Biochemist: The binder covers a largely helical surface with aromatic, aliphatic and lysine side chains, plus a neighbouring loop. The target is a transcription elongation factor GreA/GreB C-terminal domain-containing protein.

Target: MKYGRLILEKKDFVTLKKLLIFYRYYEDYSHKDALERLSEKIGMAMVEDEMDMPDDVVRLNSQVTVESTYGARKTFQLVPSIQGDINKKTVSVVSMVGANLVGHAVDDLIQFGFPSDVQSFRIVDVAKNHRLSSSFEV

Starting minibinder, 66 residues: PFFFSEEFLRELTEEIAEMASELGDEELKERLIREADEALRAGDRKRAFKIIFEYFQAVLAKQAQQ

Here is the predicted structure of the unmutated complex.
């Protein structure tokens, strides 16, 4: 872990805490361990203002590129919605994959899953993906 | 859900309403506040929770599109 801790922008931190409140009401059994782990990581995360955020940290609505141990790459947007959409290449932050990405940095090795079937991939790129309006660019 | 106090649900409503305002959607904010308040005044915390959650999902969907 590049920075030793998760790094969360303060608005993302608040949003994630709210998501965990609501999602426990709709939780299915297959995601329980990932969400409990995310809850623990959030509790130990470094919470920063926007101006202090590193540009290589995965945030809500970031475009993220990951690489498998075999070199295959996938790019998607990490979204705070309860469900992602494979046709729009979005992954929910409360999914098995998404819960293990938010607050991590480029070069972090991500491992999750059952002891007999651990998934492993590395974060290779993060791009900030937001605009305030069509007439105003950030 | 019966675990959440009215005070907690009103705080949650205000926080999500502010998120809607930051997106420039004052109509969404006003509807959320009105519908949650109506449910809470009726003592129906379960309905208020569902209303707040639905509006939260709508706000999050708009954030993802912006």

How do they meet?

Structural biologist: Every structure and outcome here is a computed prediction, with nothing measured experimentally. The binder's first and third helices gather Leu12, Ile16, Phe49, Phe53 and Phe56 around target Phe22, while its Glu15 forms a salt bridge with target Lys18.

Biochemist: What does L60F do in the third helix?

Structural biologist: It ranks far lower than the start. Leu60 rests against target Leu19 and Pro80, whereas the mutant cannot be placed reliably. The ring may be too bulky there, and leucine stays.

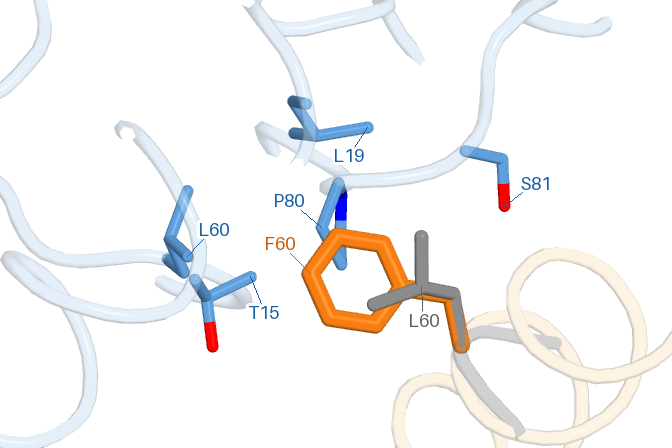
L60F overlaid on the earlier pose near target Leu19 and Pro80, with the old side chain gray, the new orange and target residues blue. The close-ups each come from a single predicted structure, whose polar contacts are dashed; the text goes by what most predictions agree on, which may be fewer bonds.

Biochemist: And I52M, on the same helix?

Structural biologist: That ranks higher and becomes the current lead. Ile52 only grazes target Phe22, but methionine settles against it, probably because its longer, flexible chain reaches further.

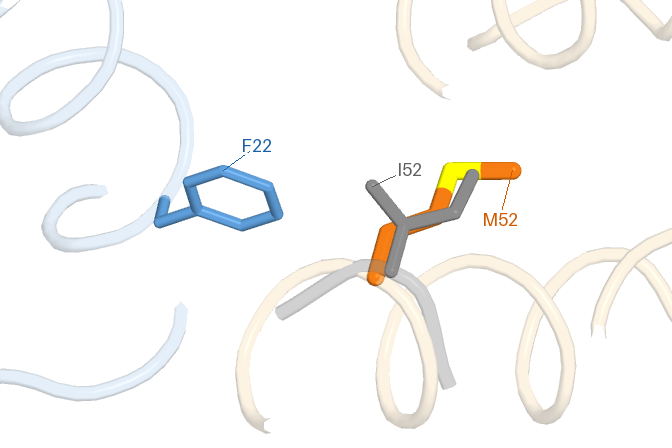
I52M beside target Phe22.

Biochemist: What about I33L+K46I, in the second and third helices?

Structural biologist: The pair comes out far ahead in the prediction and is kept. Position 33 has no lasting target contact either way, and Ile46 just brushes target Tyr26. Elsewhere, binder Glu22 gains a salt bridge to target Lys11 and binder Lys50 a backbone hydrogen bond with Tyr26, while binder Leu60 leaves target Thr15. The benefit may be indirect, and neither mutation can claim it alone.

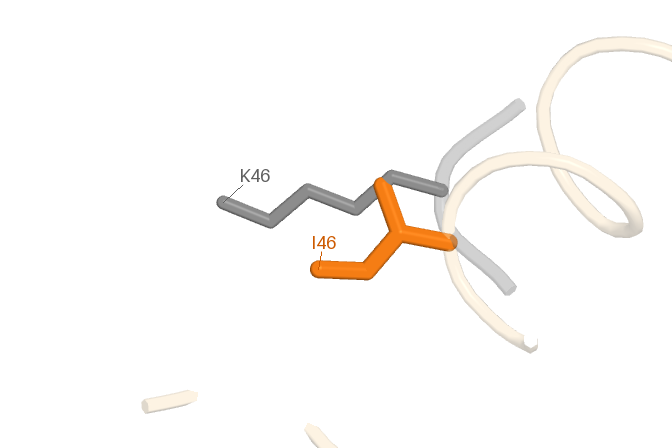
K46I, with no target residue near enough to draw.

Biochemist: How does K50L+F56Y fare in the third helix?

Structural biologist: It ranks far worse and is dropped. In the current lead, Lys50 holds target Tyr26, and Phe56 lies against target Lys18, Leu19 and Phe22. The variant has no dependable pose, so I cannot divide the blame.

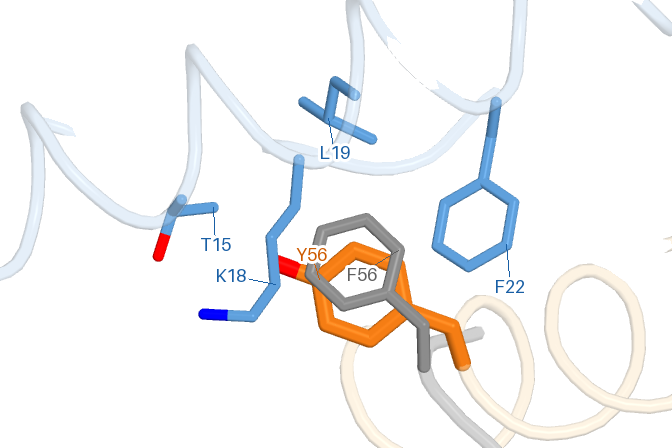
F56Y with target Thr15, Lys18, Leu19 and Phe22.

Biochemist: And E27G+F49I?

Structural biologist: It underperforms badly in silico. Phe49 spans target Ile21, Phe22, Tyr25 and Tyr26, while isoleucine reaches only Phe22 and Tyr25. Despite new contacts elsewhere, both recently gained polar links vanish. Binder position 27 stays off the interface, though glycine could loosen the second helix.

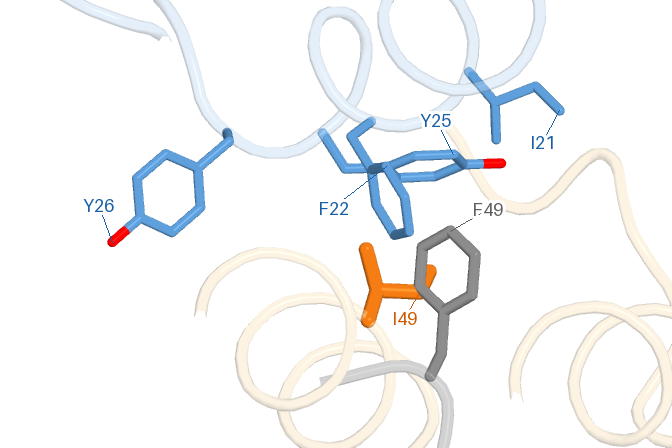
F49I among target Ile21, Phe22, Tyr25 and Tyr26.

Biochemist: What happens with F3P+E15S+A64E?

Structural biologist: This set is predicted to improve binding, and all three join the current lead. In the binder's opening loop, Pro3 meets target Tyr25, where Phe3 had no stable contact. Ser15 trades the salt bridge to target Lys18 for a hydrogen bond. Glu64 leans on target Val79, replacing alanine's backbone hydrogen bond with target Gln77. Binder Phe8 also picks up target Ile21. Broader coverage may help, but the contributions are inseparable.

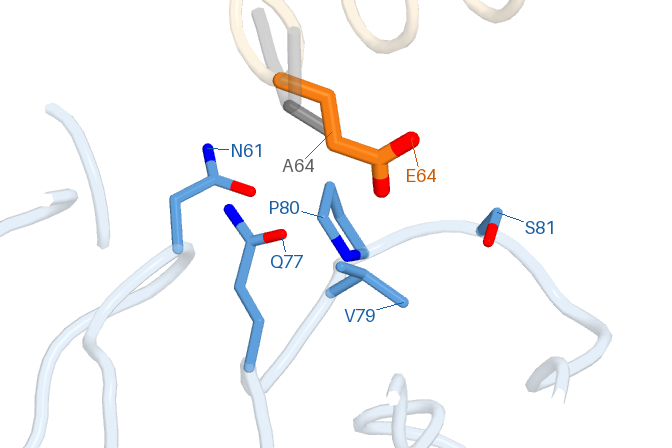
A64E near target Gln77, Val79 and Ser81.

Biochemist: How about two tryptophans, F49W+E64W?

Structural biologist: They rank far below the current lead. No trustworthy arrangement emerges. Tryptophan might crowd Phe49's place among the target's aromatic rings, Glu64's place by target Val79, or both.

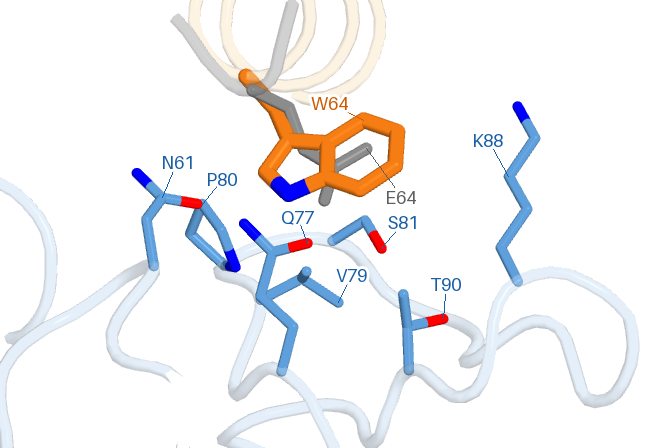
E64W near target Asn61, Gln77 and Val79.

Biochemist: And K50V by itself?

Structural biologist: It is predicted to impair binding severely. Lysine both lies along target Tyr26 and makes the backbone hydrogen bond, whereas valine hardly reaches that residue. Binder Pro3 also loses target Tyr25. A short, branched side chain seems a poor substitute, and valine is less comfortable in helices.

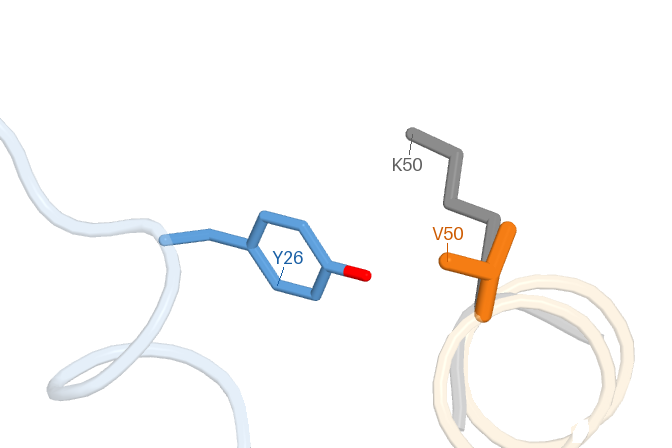
K50V beside target Tyr26.

Biochemist: What comes of F53A+E64A?

Structural biologist: The design falls far behind in the prediction. Phe53 touches target Phe22, Tyr23 and Tyr26, and alanine gives up Tyr23. Ala64 leaves target Val79 and only skims target Asn61 and Gln77. Binder Lys50's hydrogen bond goes too. Less buried surface is a plausible cause.

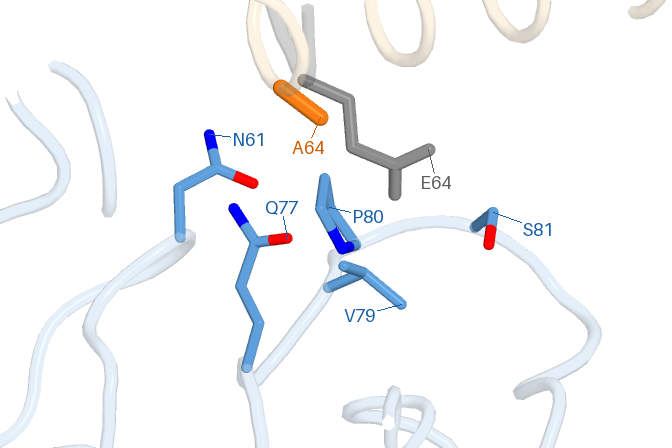
E64A with target Asn61, Gln77 and Val79.

Biochemist: And L12W+F53T?

Structural biologist: That ranks much lower. Leu12 ordinarily sits against target Lys18 and Phe22, and Phe53 against the target's aromatic cluster. Enlarging one and shrinking the other could spoil the fit, but the modelled placement is too uncertain to tell.

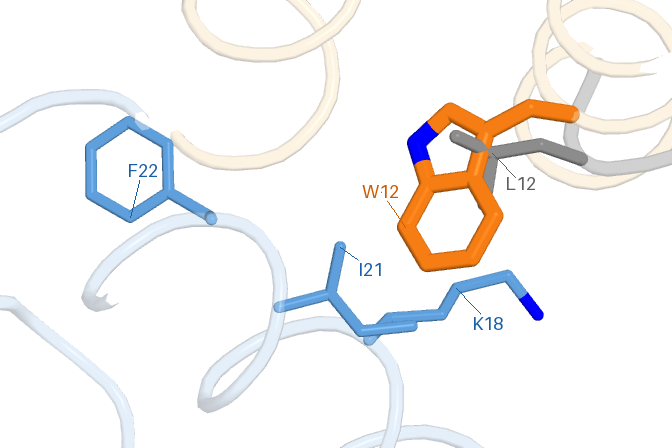
L12W with target Lys18, Ile21 and Phe22.

Biochemist: What about Q63H+E64Q, near the binder's C terminus?

Structural biologist: It underperforms by a wide margin in silico. His63 loses glutamine's faint touch on target Asn61, while Gln64 still meets target Val79. The distant polar links to target Lys11 and Tyr26 disappear. Removing the negative charge may matter, but the local contacts don't explain so large a drop.

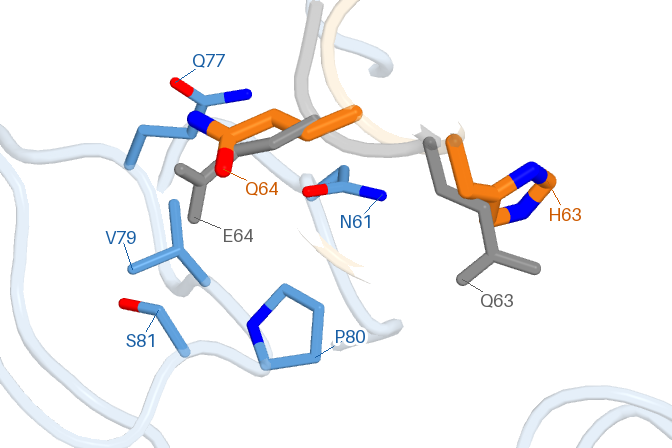
Q63H+E64Q near target Asn61 and Val79.

Biochemist: Where does F56Y+E64S land?

Structural biologist: Far behind the current lead in the prediction. Tyr56 hydrogen-bonds to the backbone of target Thr15, which phenylalanine simply rested against. Ser64 abandons target Val79 and scarcely reaches target Asn61. Among other shifts, binder Phe53 swaps target Tyr23 for Ile82, and the bridge to target Lys11 breaks. Either mutation could be responsible.

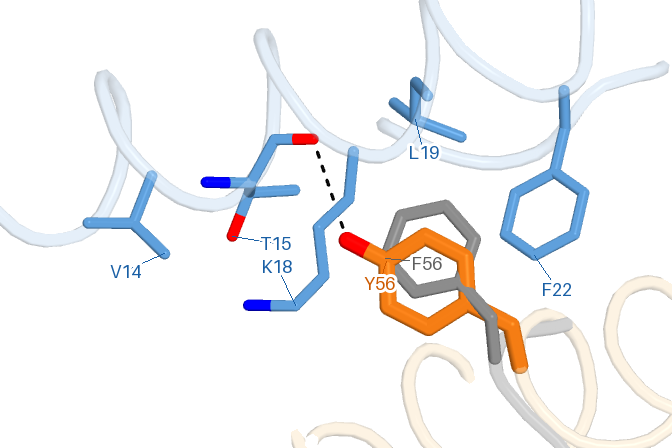
F56Y amid target Val14, Thr15, Lys18, Leu19 and Phe22.

Biochemist: And the round with F8V+F53N+Q63I?

Structural biologist: It ranks much worse. Val8, in the first helix, lets go of target Ile21, and Asn53 retains only Phe22 of the target's aromatic cluster. Ile63 remains marginal, near target Asn61 and His130. The polar links to target Lys11 and Tyr26 also go. Losing two rings probably leaves hydrophobic surface uncovered.

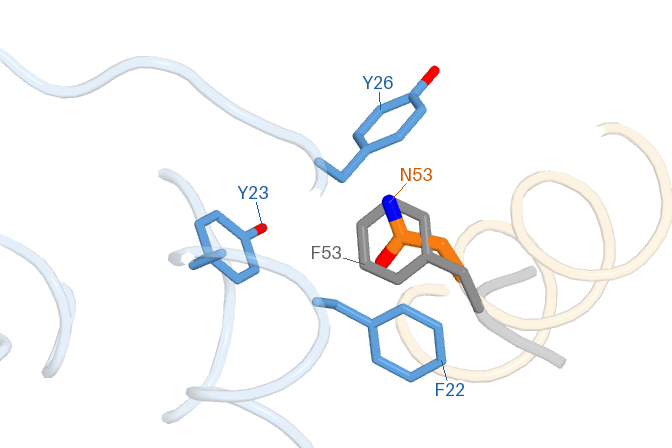
F53N facing target Phe22, Tyr23 and Tyr26.

Biochemist: What does F56Y do alone?

Structural biologist: It is predicted to impair binding sharply. The ring keeps target Lys18, Leu19 and Phe22 and again bonds to the target's Thr15 backbone. However, binder Phe53 and Gln57 pick up target Ile82, and binder Lys50 loses its hydrogen bond. One hydroxyl is enough to cause the drop, perhaps because accommodating it shifts the helix.

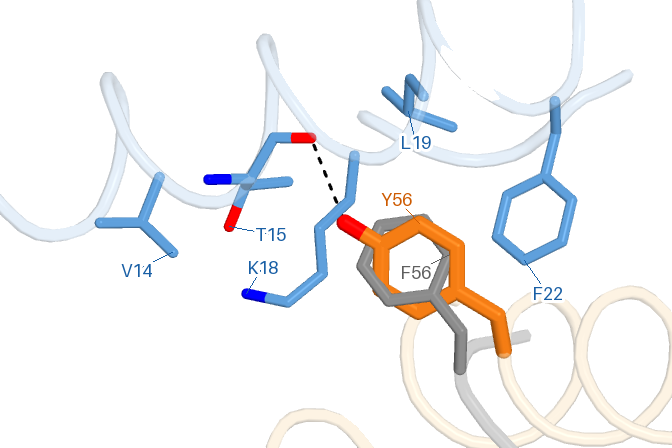
F56Y alongside target Thr15, Lys18, Leu19 and Phe22.

Biochemist: How does L12V+E64D compare?

Structural biologist: It ranks far lower. Val12 keeps target Phe22 but no longer reaches target Lys18. Asp64 retains target Val79 and adds a hydrogen bond to target Ser81, while binder Lys50's bond is lost. Both side chains are shorter and the charge is preserved, so reach may be the issue.

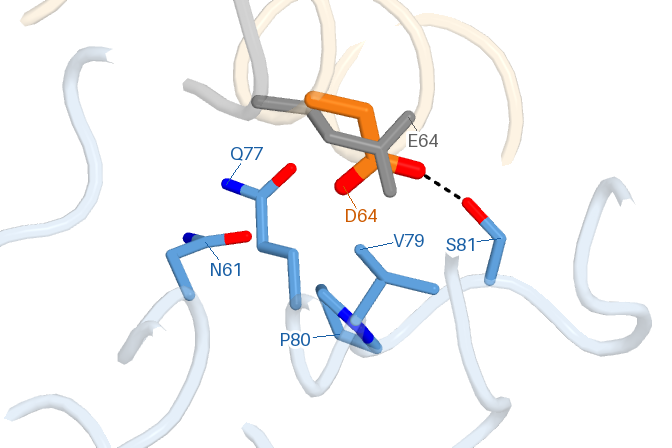
E64D near target Val79 and Ser81.

Biochemist: And F8Y+S15H, both in the first helix?

Structural biologist: The prediction puts them far behind. Tyr8 still meets target Ile21, and His15 keeps the hydrogen bond to target Lys18 while pressing on it and on target Val14. Yet binder Ile16 and Met19 lose Lys18, and binder Lys50 loses its bond. Histidine may displace its neighbours, though tyrosine's part is unresolved.

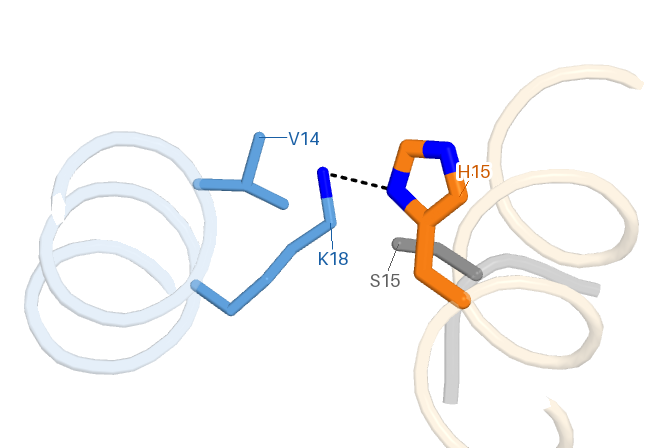
S15H beside target Val14 and Lys18.

Biochemist: What about K50W+F53L?

Structural biologist: It underperforms heavily in silico. Leu53 touches the same target rings as phenylalanine, and Trp50 lies against target Tyr26 without the hydrogen bond. Binder Glu64 gains a backbone hydrogen bond with target Gln77. Keeping the same neighbours apparently does not guarantee an equally good fit.

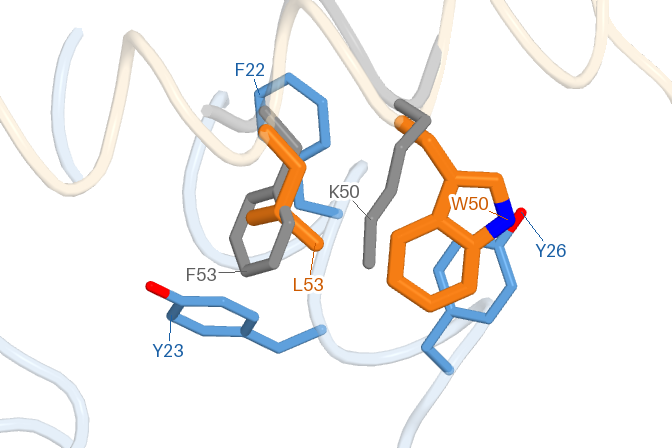
K50W+F53L with target Phe22, Tyr23 and Tyr26.

Biochemist: Which design is best overall?

Structural biologist: The one carrying F3P+E15S+I33L+K46I+I52M+A64E, which ranks far above the start and has a confidently predicted interface.

Final sequence: PFPFSEEFLRELTESIAEMASELGDEELKERLLREADEALRAGDRIRAFKIMFEYFQAVLAKQEQQ

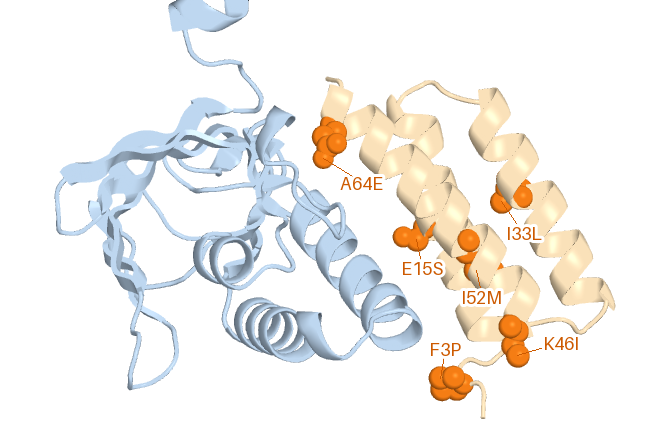
The whole final complex, with the target pale blue, the binder pale orange and side chains that differ from the start as orange spheres.

Biochemist: So what does this target want from a binder?

Structural biologist: The predictions favor a hydrophobic cradle around target Phe22 and its neighbouring tyrosines, built from phenylalanines at binder positions 49, 53 and 56, with Leu12, Ile16 and a flexible Met52. On one flank, binder Phe2, Pro3, Phe4 and Phe8 cover target Tyr25 and Ile21. On the other, binder Leu60 and Glu64 meet target Pro80 and Val79.

They also favor polar links from binder Lys50 to target Tyr26, binder Glu22 to target Lys11, and binder Ser15 to target Lys18. The clearest mutations to avoid are L60F, K50V and F56Y, each costly alone. Designs replacing Leu12, Phe49, Phe53 or Glu64 also rank far lower, though always with other mutations present. An added hydrogen bond does not appear to be worth disturbing the existing fit.